# Designing a minibinder for a bacterial PepSY domain protein

The binder covers a stretch of strands and loops on its target, a bacterial PepSY domain-containing protein. This surface mixes hydrophobic side chains with prolines and charged groups, and the 63-residue binder lays two helices against it.

Target sequence: MPHHDKVILAGVIGHVFAHRFTVDTGDSVHLADLGPKGLEVFSLEPGLAVTIEGERRPSEIKVVRIAKKGGPYSELEHKRPHHPPRDKQADIKDSDASADAALAAARKAGWTVTGSVDRKPKHYEVLARKGKGEWTELHIDFSGNIYKEKVADQVKWSIE

Starting binder: NNKEEIESMQIIFLMLFNQFEQRIKKTMKKFGVSEDEQDEVEDILYSIEEKFMGFFEELLEQQ

All structures and binding outcomes here are computer predictions, with nothing measured.

At the start, the binder's helix 1 rests on the target's Phe17, Arg20 and Leu31. Helix 2 meets the target's Arg20, Pro36, Pro58 and Ser59. Mutations always refer to the binder, and each variant is built from and compared with the best design so far.

## 1. L14M and E57H

What happens with L14M in helix 1 and E57H in helix 2? Predicted affinity falls sharply. The binder's Leu14 normally sits against the target's Phe17, Arg20 and Leu31, and its Glu57 against Pro58, but this variant has no reliable docked position. Flexible methionine may fill the leucine's space poorly, though the lost acid could also matter. The starting design stays.

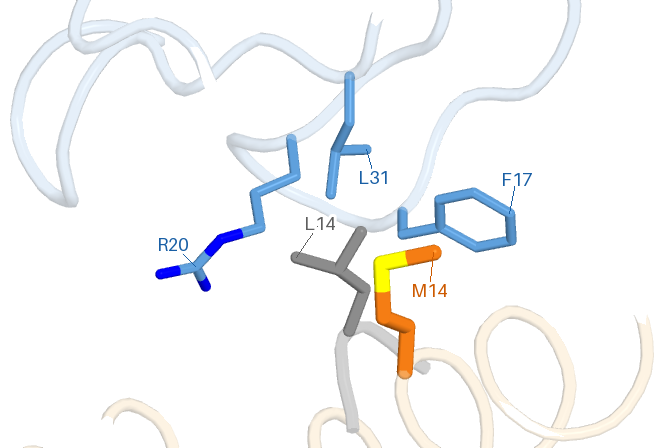
L14M beside the target's Phe17, Arg20 and Leu31, with the old side chain gray, the new one orange and target residues blue. Dashes in these pictures mark polar contacts in a single prediction; the text goes by what most predictions agree on, which may be fewer bonds.

## 2. Q10E and L14M

How do Q10E and L14M, both in helix 1, fare together? The variant ranks far lower and is dropped. Its placement is too uncertain to show new contacts. The binder's Gln10 lies on the target's Leu31, where a negative charge would plausibly be unwelcome, and L14M is again a suspect.

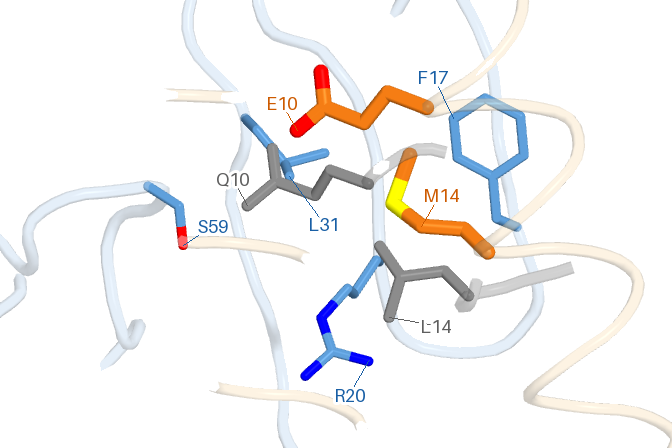
L14M and Q10E with the target's Phe17, Arg20, Leu31 and Ser59.

## 3. L14F and Y46L

What if L14F adds a ring to helix 1 while Y46L removes one from helix 2? Predicted affinity falls, and neither is kept. The binder's Tyr46 had leaned on the target's Pro36, and now no convincing arrangement emerges. Phenylalanine might crowd the space Leu14 occupies, but this pair cannot separate the two effects.

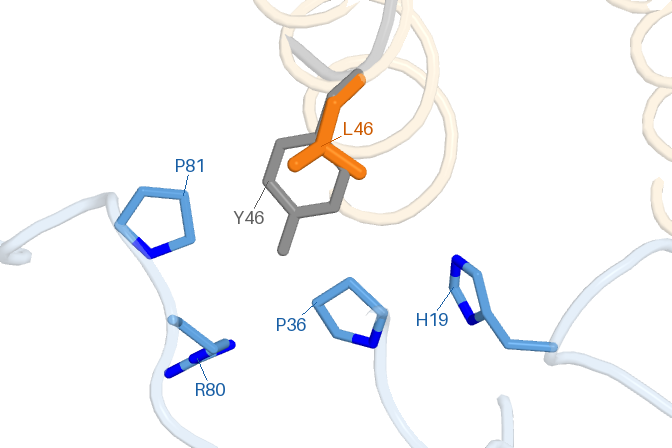
Y46L overlaid on the earlier pose, near the target's His19, Pro36, Arg80 and Pro81.

## 4. E57M and L60I

What do E57M and L60I do near the end of helix 2? They rank lower, so the starting design remains. Both original residues touch the target's Pro58, and Leu60 also reaches Ser59. The variant cannot be placed with confidence. Removing a charge or branching a side chain closer to the backbone could each disturb the fit against this loop.

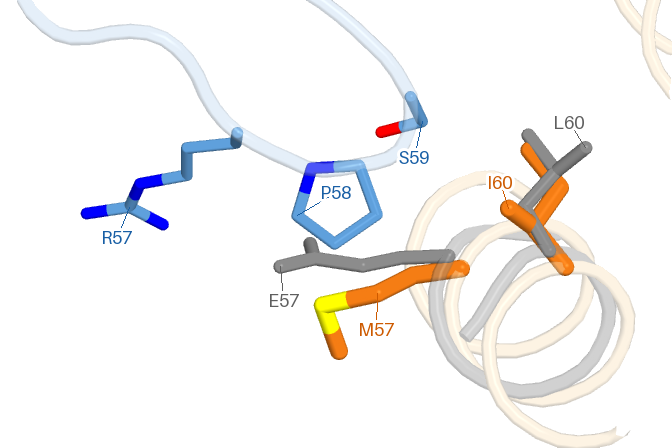
E57M and L60I overlaid on the earlier pose, with the target's Arg57, Pro58 and Ser59.

## 5. N18H and E57K

Where do N18H in helix 1 and E57K in helix 2 leave the design? It ranks far lower, and both are discarded. The binder's Asn18 had touched the target's Phe17, but neither new residue has dependable contacts. Lysine puts a positive charge near the target's Arg57, so repulsion is one possible cause.

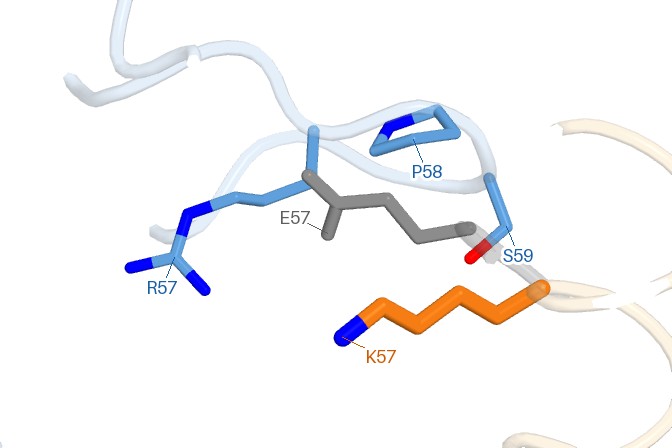
E57K with the target's Arg57, Pro58 and Ser59.

## 6. Q10R and E57K

What follows when Q10R and E57K add a basic residue to each helix? Predicted affinity falls steeply, and the variant is set aside without a settled binding mode. The original side chains met the target's Leu31 and Pro58. Positive charge may suit neither spot, on a surface that already carries arginines.

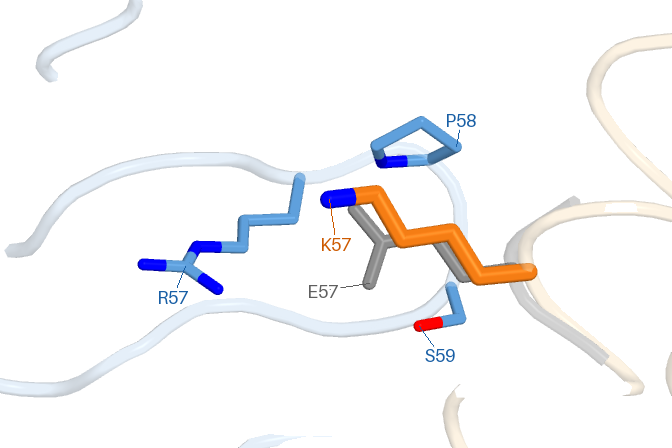
E57K overlaid on the earlier pose, beside the target's Arg57, Pro58 and Ser59.

## 7. Q10H and L14V

How does helix 1 respond to Q10H and L14V? The variant ranks far below the starting design, which stays. Both positions had covered the target's Leu31, and the docking now becomes uncertain. Valine may be too short to span from there to Phe17 and Arg20, while histidine's share is unknown.

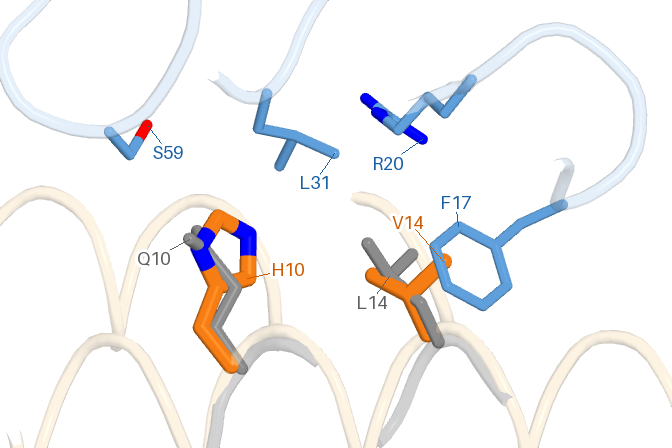
L14V and Q10H overlaid on the earlier pose, with the target's Phe17, Arg20, Leu31 and Ser59.

## 8. N18L and S47Y

What comes of N18L in helix 1 and S47Y in helix 2? Predicted affinity rises, making this the best design so far. Leu18 touches the target's Phe17 as asparagine did, but offers the ring a nonpolar surface and generally suits a helix better. Neither serine nor tyrosine at position 47 holds a lasting contact here. The binder's Glu49 also gains a hydrogen bond to the target's His19. Leu18 is the likelier contributor, although both mutations are carried forward without being tested apart.

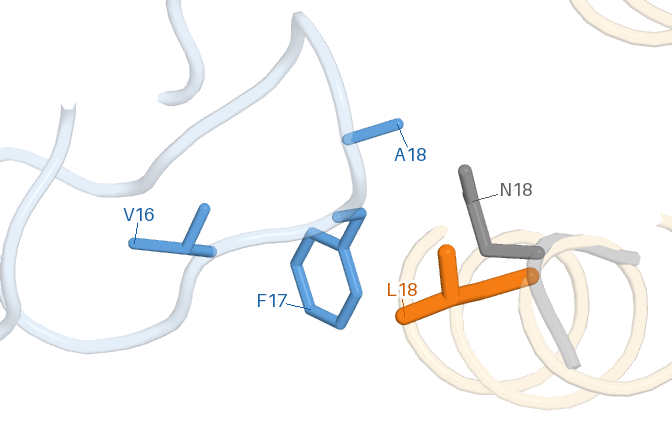
N18L near the target's Val16, Phe17 and Ala18, with the previous binder overlaid on the new pose.

## 9. D39E and Y46L

What is the effect of D39E and Y46L, both in helix 2? The variant ranks higher and becomes the best design so far. Asp39 had no persistent partner, whereas the longer Glu39 hydrogen-bonds to the target's Tyr147. Leu46 keeps tyrosine's contact with Pro36. The binder shifts, and its Asp36 gains a salt bridge to the target's Lys148.

The extra reach of glutamate may help anchor this end of the helix. Because Y46L is tolerated here, L14F looks more suspect in variant 3, though the surrounding sequence differs.

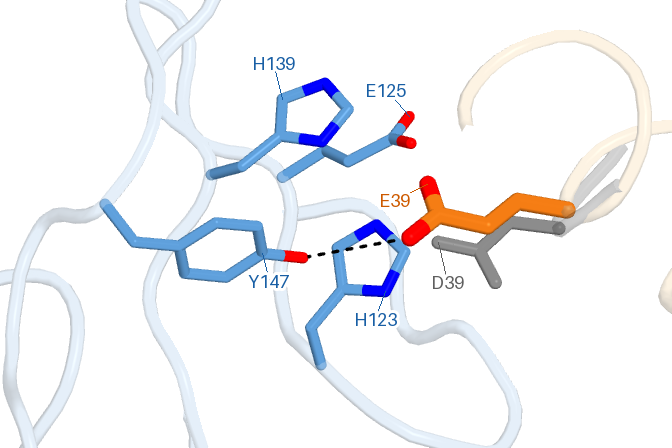
D39E with the target's His123, Glu125, His139 and Tyr147, the previous binder overlaid on the new pose.

## 10. E50D and E57N

What if E50D and E57N shorten two side chains in helix 2? Predicted affinity falls a long way, and both glutamates stay. In the best design so far, the binder's Glu50 forms a salt bridge with the target's Arg20, despite lying near Asp33. Its Glu57 pairs with the target's Arg57 and touches Pro58. The variant has no trustworthy pose, perhaps because aspartate lacks the reach and asparagine the charge.

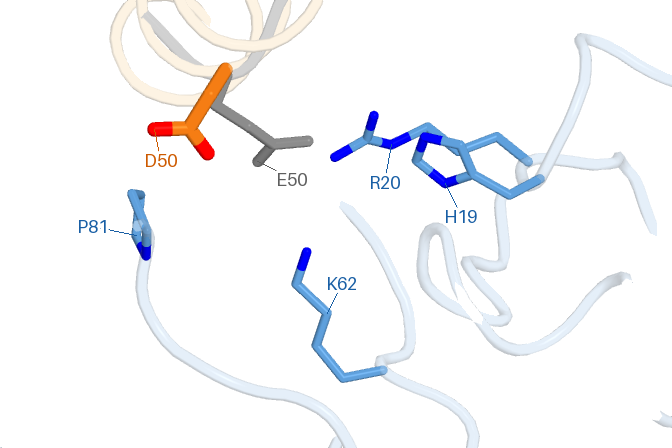
E50D overlaid on the earlier pose, near the target's His19, Arg20, Lys62 and Pro81.

## 11. E42R and L46A

How do E42R and L46A, a turn apart on helix 2, perform? They rank much lower and are not kept. Glu42 only grazed the target's Lys122, and arginine finds no stable partner. Ala46 loses leucine's contact with Pro36, suggesting that this position needs some bulk. The binder's Glu57 gains a hydrogen bond to the target's Ser59, and its Glu50 no longer sits near Asp33, but these changes evidently do not compensate.

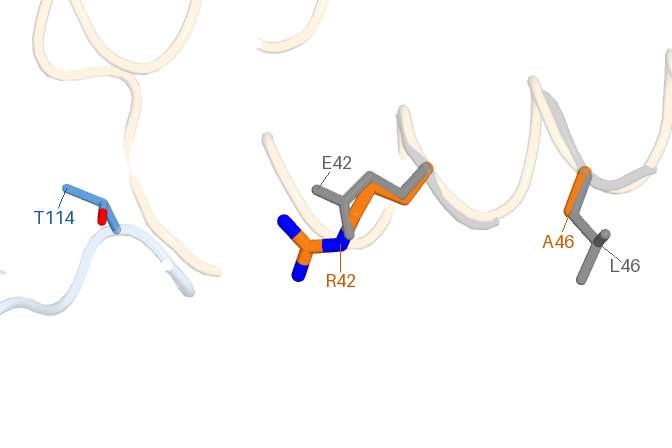
L46A and E42R with the target's Thr114, the previous binder overlaid on the new pose.

## 12. E50W and E57I

What results from making helix 2 more hydrophobic with E50W and E57I? Predicted affinity falls heavily, and the variant, whose position on the target is unresolved, is discarded. Neither side chain can replace the salt bridges to the target's Arg20 and Arg57. As in variant 10, those arginines seem to favor long acidic partners.

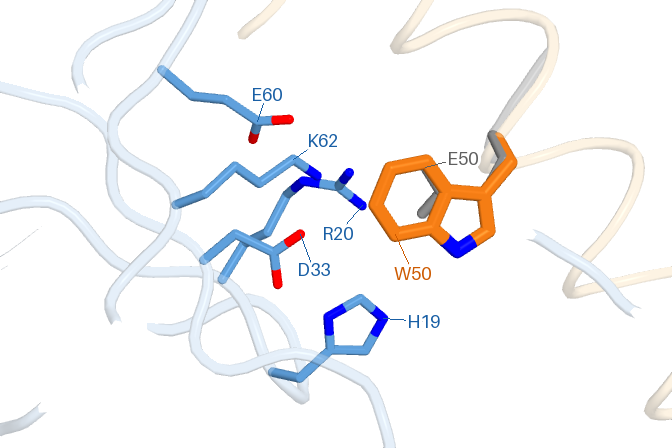
E50W overlaid on the earlier pose, with the target's His19, Arg20, Asp33, Glu60 and Lys62.

## 13. E35R and L46R

What do two arginines in helix 2, E35R and L46R, bring? The design ranks far lower, with no credible docking, so neither is retained. Glu35 had no regular target contact, while Leu46 rested on the target's Pro36. Arginine at position 46 would put a charge on that nonpolar contact, near the target's lysines, which may explain the loss.

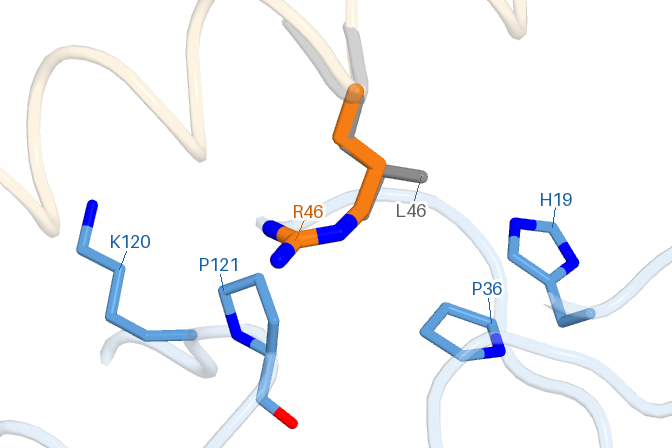
L46R overlaid on the earlier pose, with the target's His19, Pro36, Lys120 and Pro121.

## 14. L14I and E50W

How does L14I in helix 1 combine with E50W in helix 2? Predicted affinity falls markedly, and the best design so far is unchanged. Both original residues meet the target's Arg20, one by packing and one by charge. No firm pose remains to inspect, but tryptophan cannot form the salt bridge, and isoleucine's different branching may fit poorly between Phe17 and Leu31.

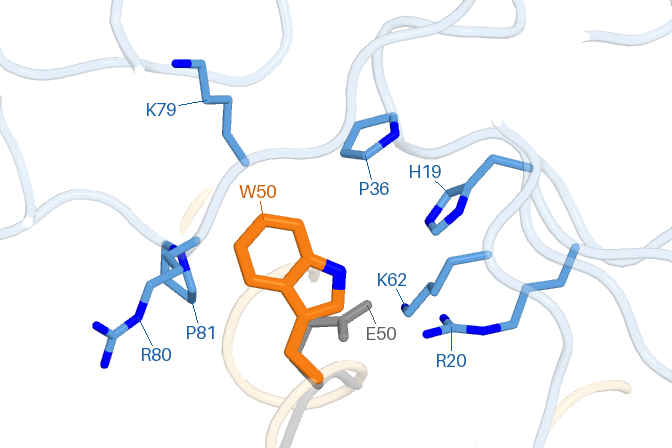
E50W overlaid on the earlier pose, with target residues including His19, Arg20, Pro36 and Lys62.

## 15. L14M and E35R

What happens when L14M in helix 1 is paired with E35R in helix 2? The variant ranks far lower and is dropped, again without a dependable pose. Only Leu14 had steady contacts, with the target's Phe17, Arg20 and Leu31, which points toward L14M. However, E35R also appears in variant 13 and could act through overall charge.

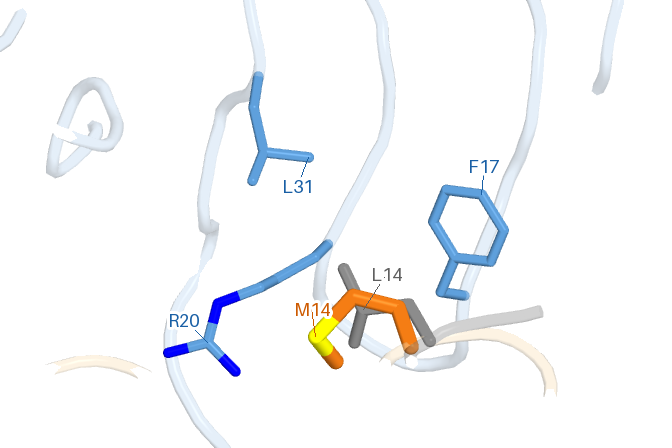
L14M with the target's Phe17, Arg20 and Leu31.

## 16. Q10L and K51M

How do Q10L in helix 1 and K51M in helix 2 change things? Predicted affinity rises, and both are kept. Leu10 takes over glutamine's contact with the target's Leu31, plausibly a better hydrophobic match than the glutamate, arginine or histidine tried earlier. Position 51 has no sustained target contact before or after, so contacts cannot explain any contribution from methionine.

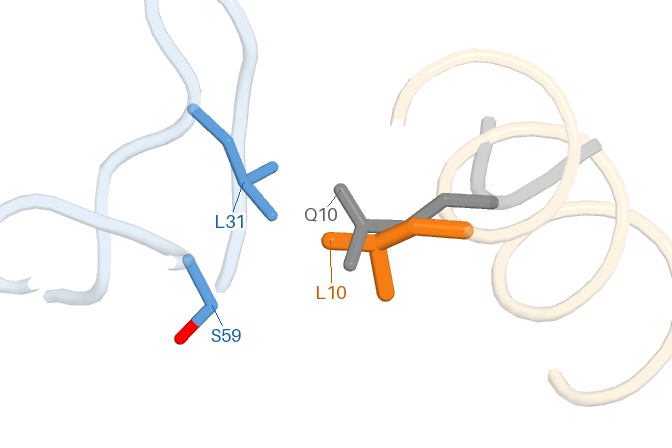
Q10L beside the target's Leu31 and Ser59.

## The resulting design

Variant 16 is the best overall, ranking far above the start with a confidently predicted interface. It carries Q10L, N18L, D39E, Y46L, S47Y and K51M.

Final binder: NNKEEIESMLIIFLMLFLQFEQRIKKTMKKFGVSEDEQEEVEDILLYIEEMFMGFFEELLEQQ

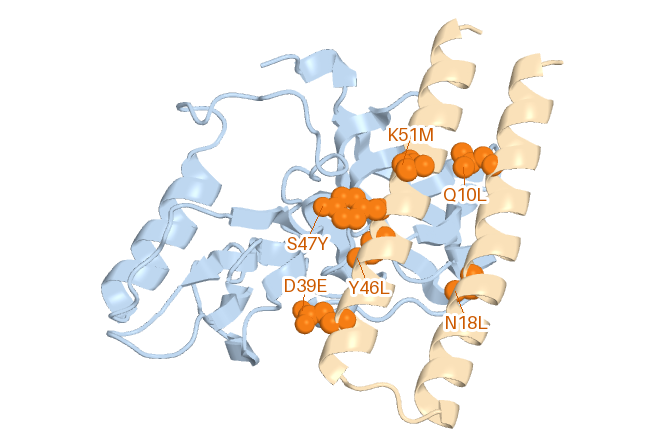
The whole final complex, with the target pale blue, the binder pale orange and side chains that differ from the start as orange spheres.

## What this target wants

On helix 1, the predictions favor a hydrophobic face: the binder's Leu10 on the target's Leu31, with Ile11, Met15 and Leu18 on Phe17. Leu14 bridges both and reaches Arg20. Every variant replacing it ranks lower, though each carries a second mutation.

On helix 2, they favor acids facing basic residues. The binder's Glu49 and Glu50 pair with the target's Arg20, Glu57 with Arg57, Asp36 and Glu39 with Lys148, and Glu40 with Lys150. Glu39 also hydrogen-bonds to Tyr147.

The rest of this helix supplies packing. The binder's Leu46 meets the target's Pro36, Pro121 and Lys122, and Tyr47 now touches Pro121. Met53 lies on Arg20, while Leu60 and Glu61 cover Pro58. Like charges remain close where the binder's Asp43 and Glu50 approach the target's Glu125 and Asp33, respectively.

The predictions argue against reshaping Leu14, putting charge at position 10, using alanine or arginine at 46, and shortening, neutralizing or reversing the acids at 50 and 57.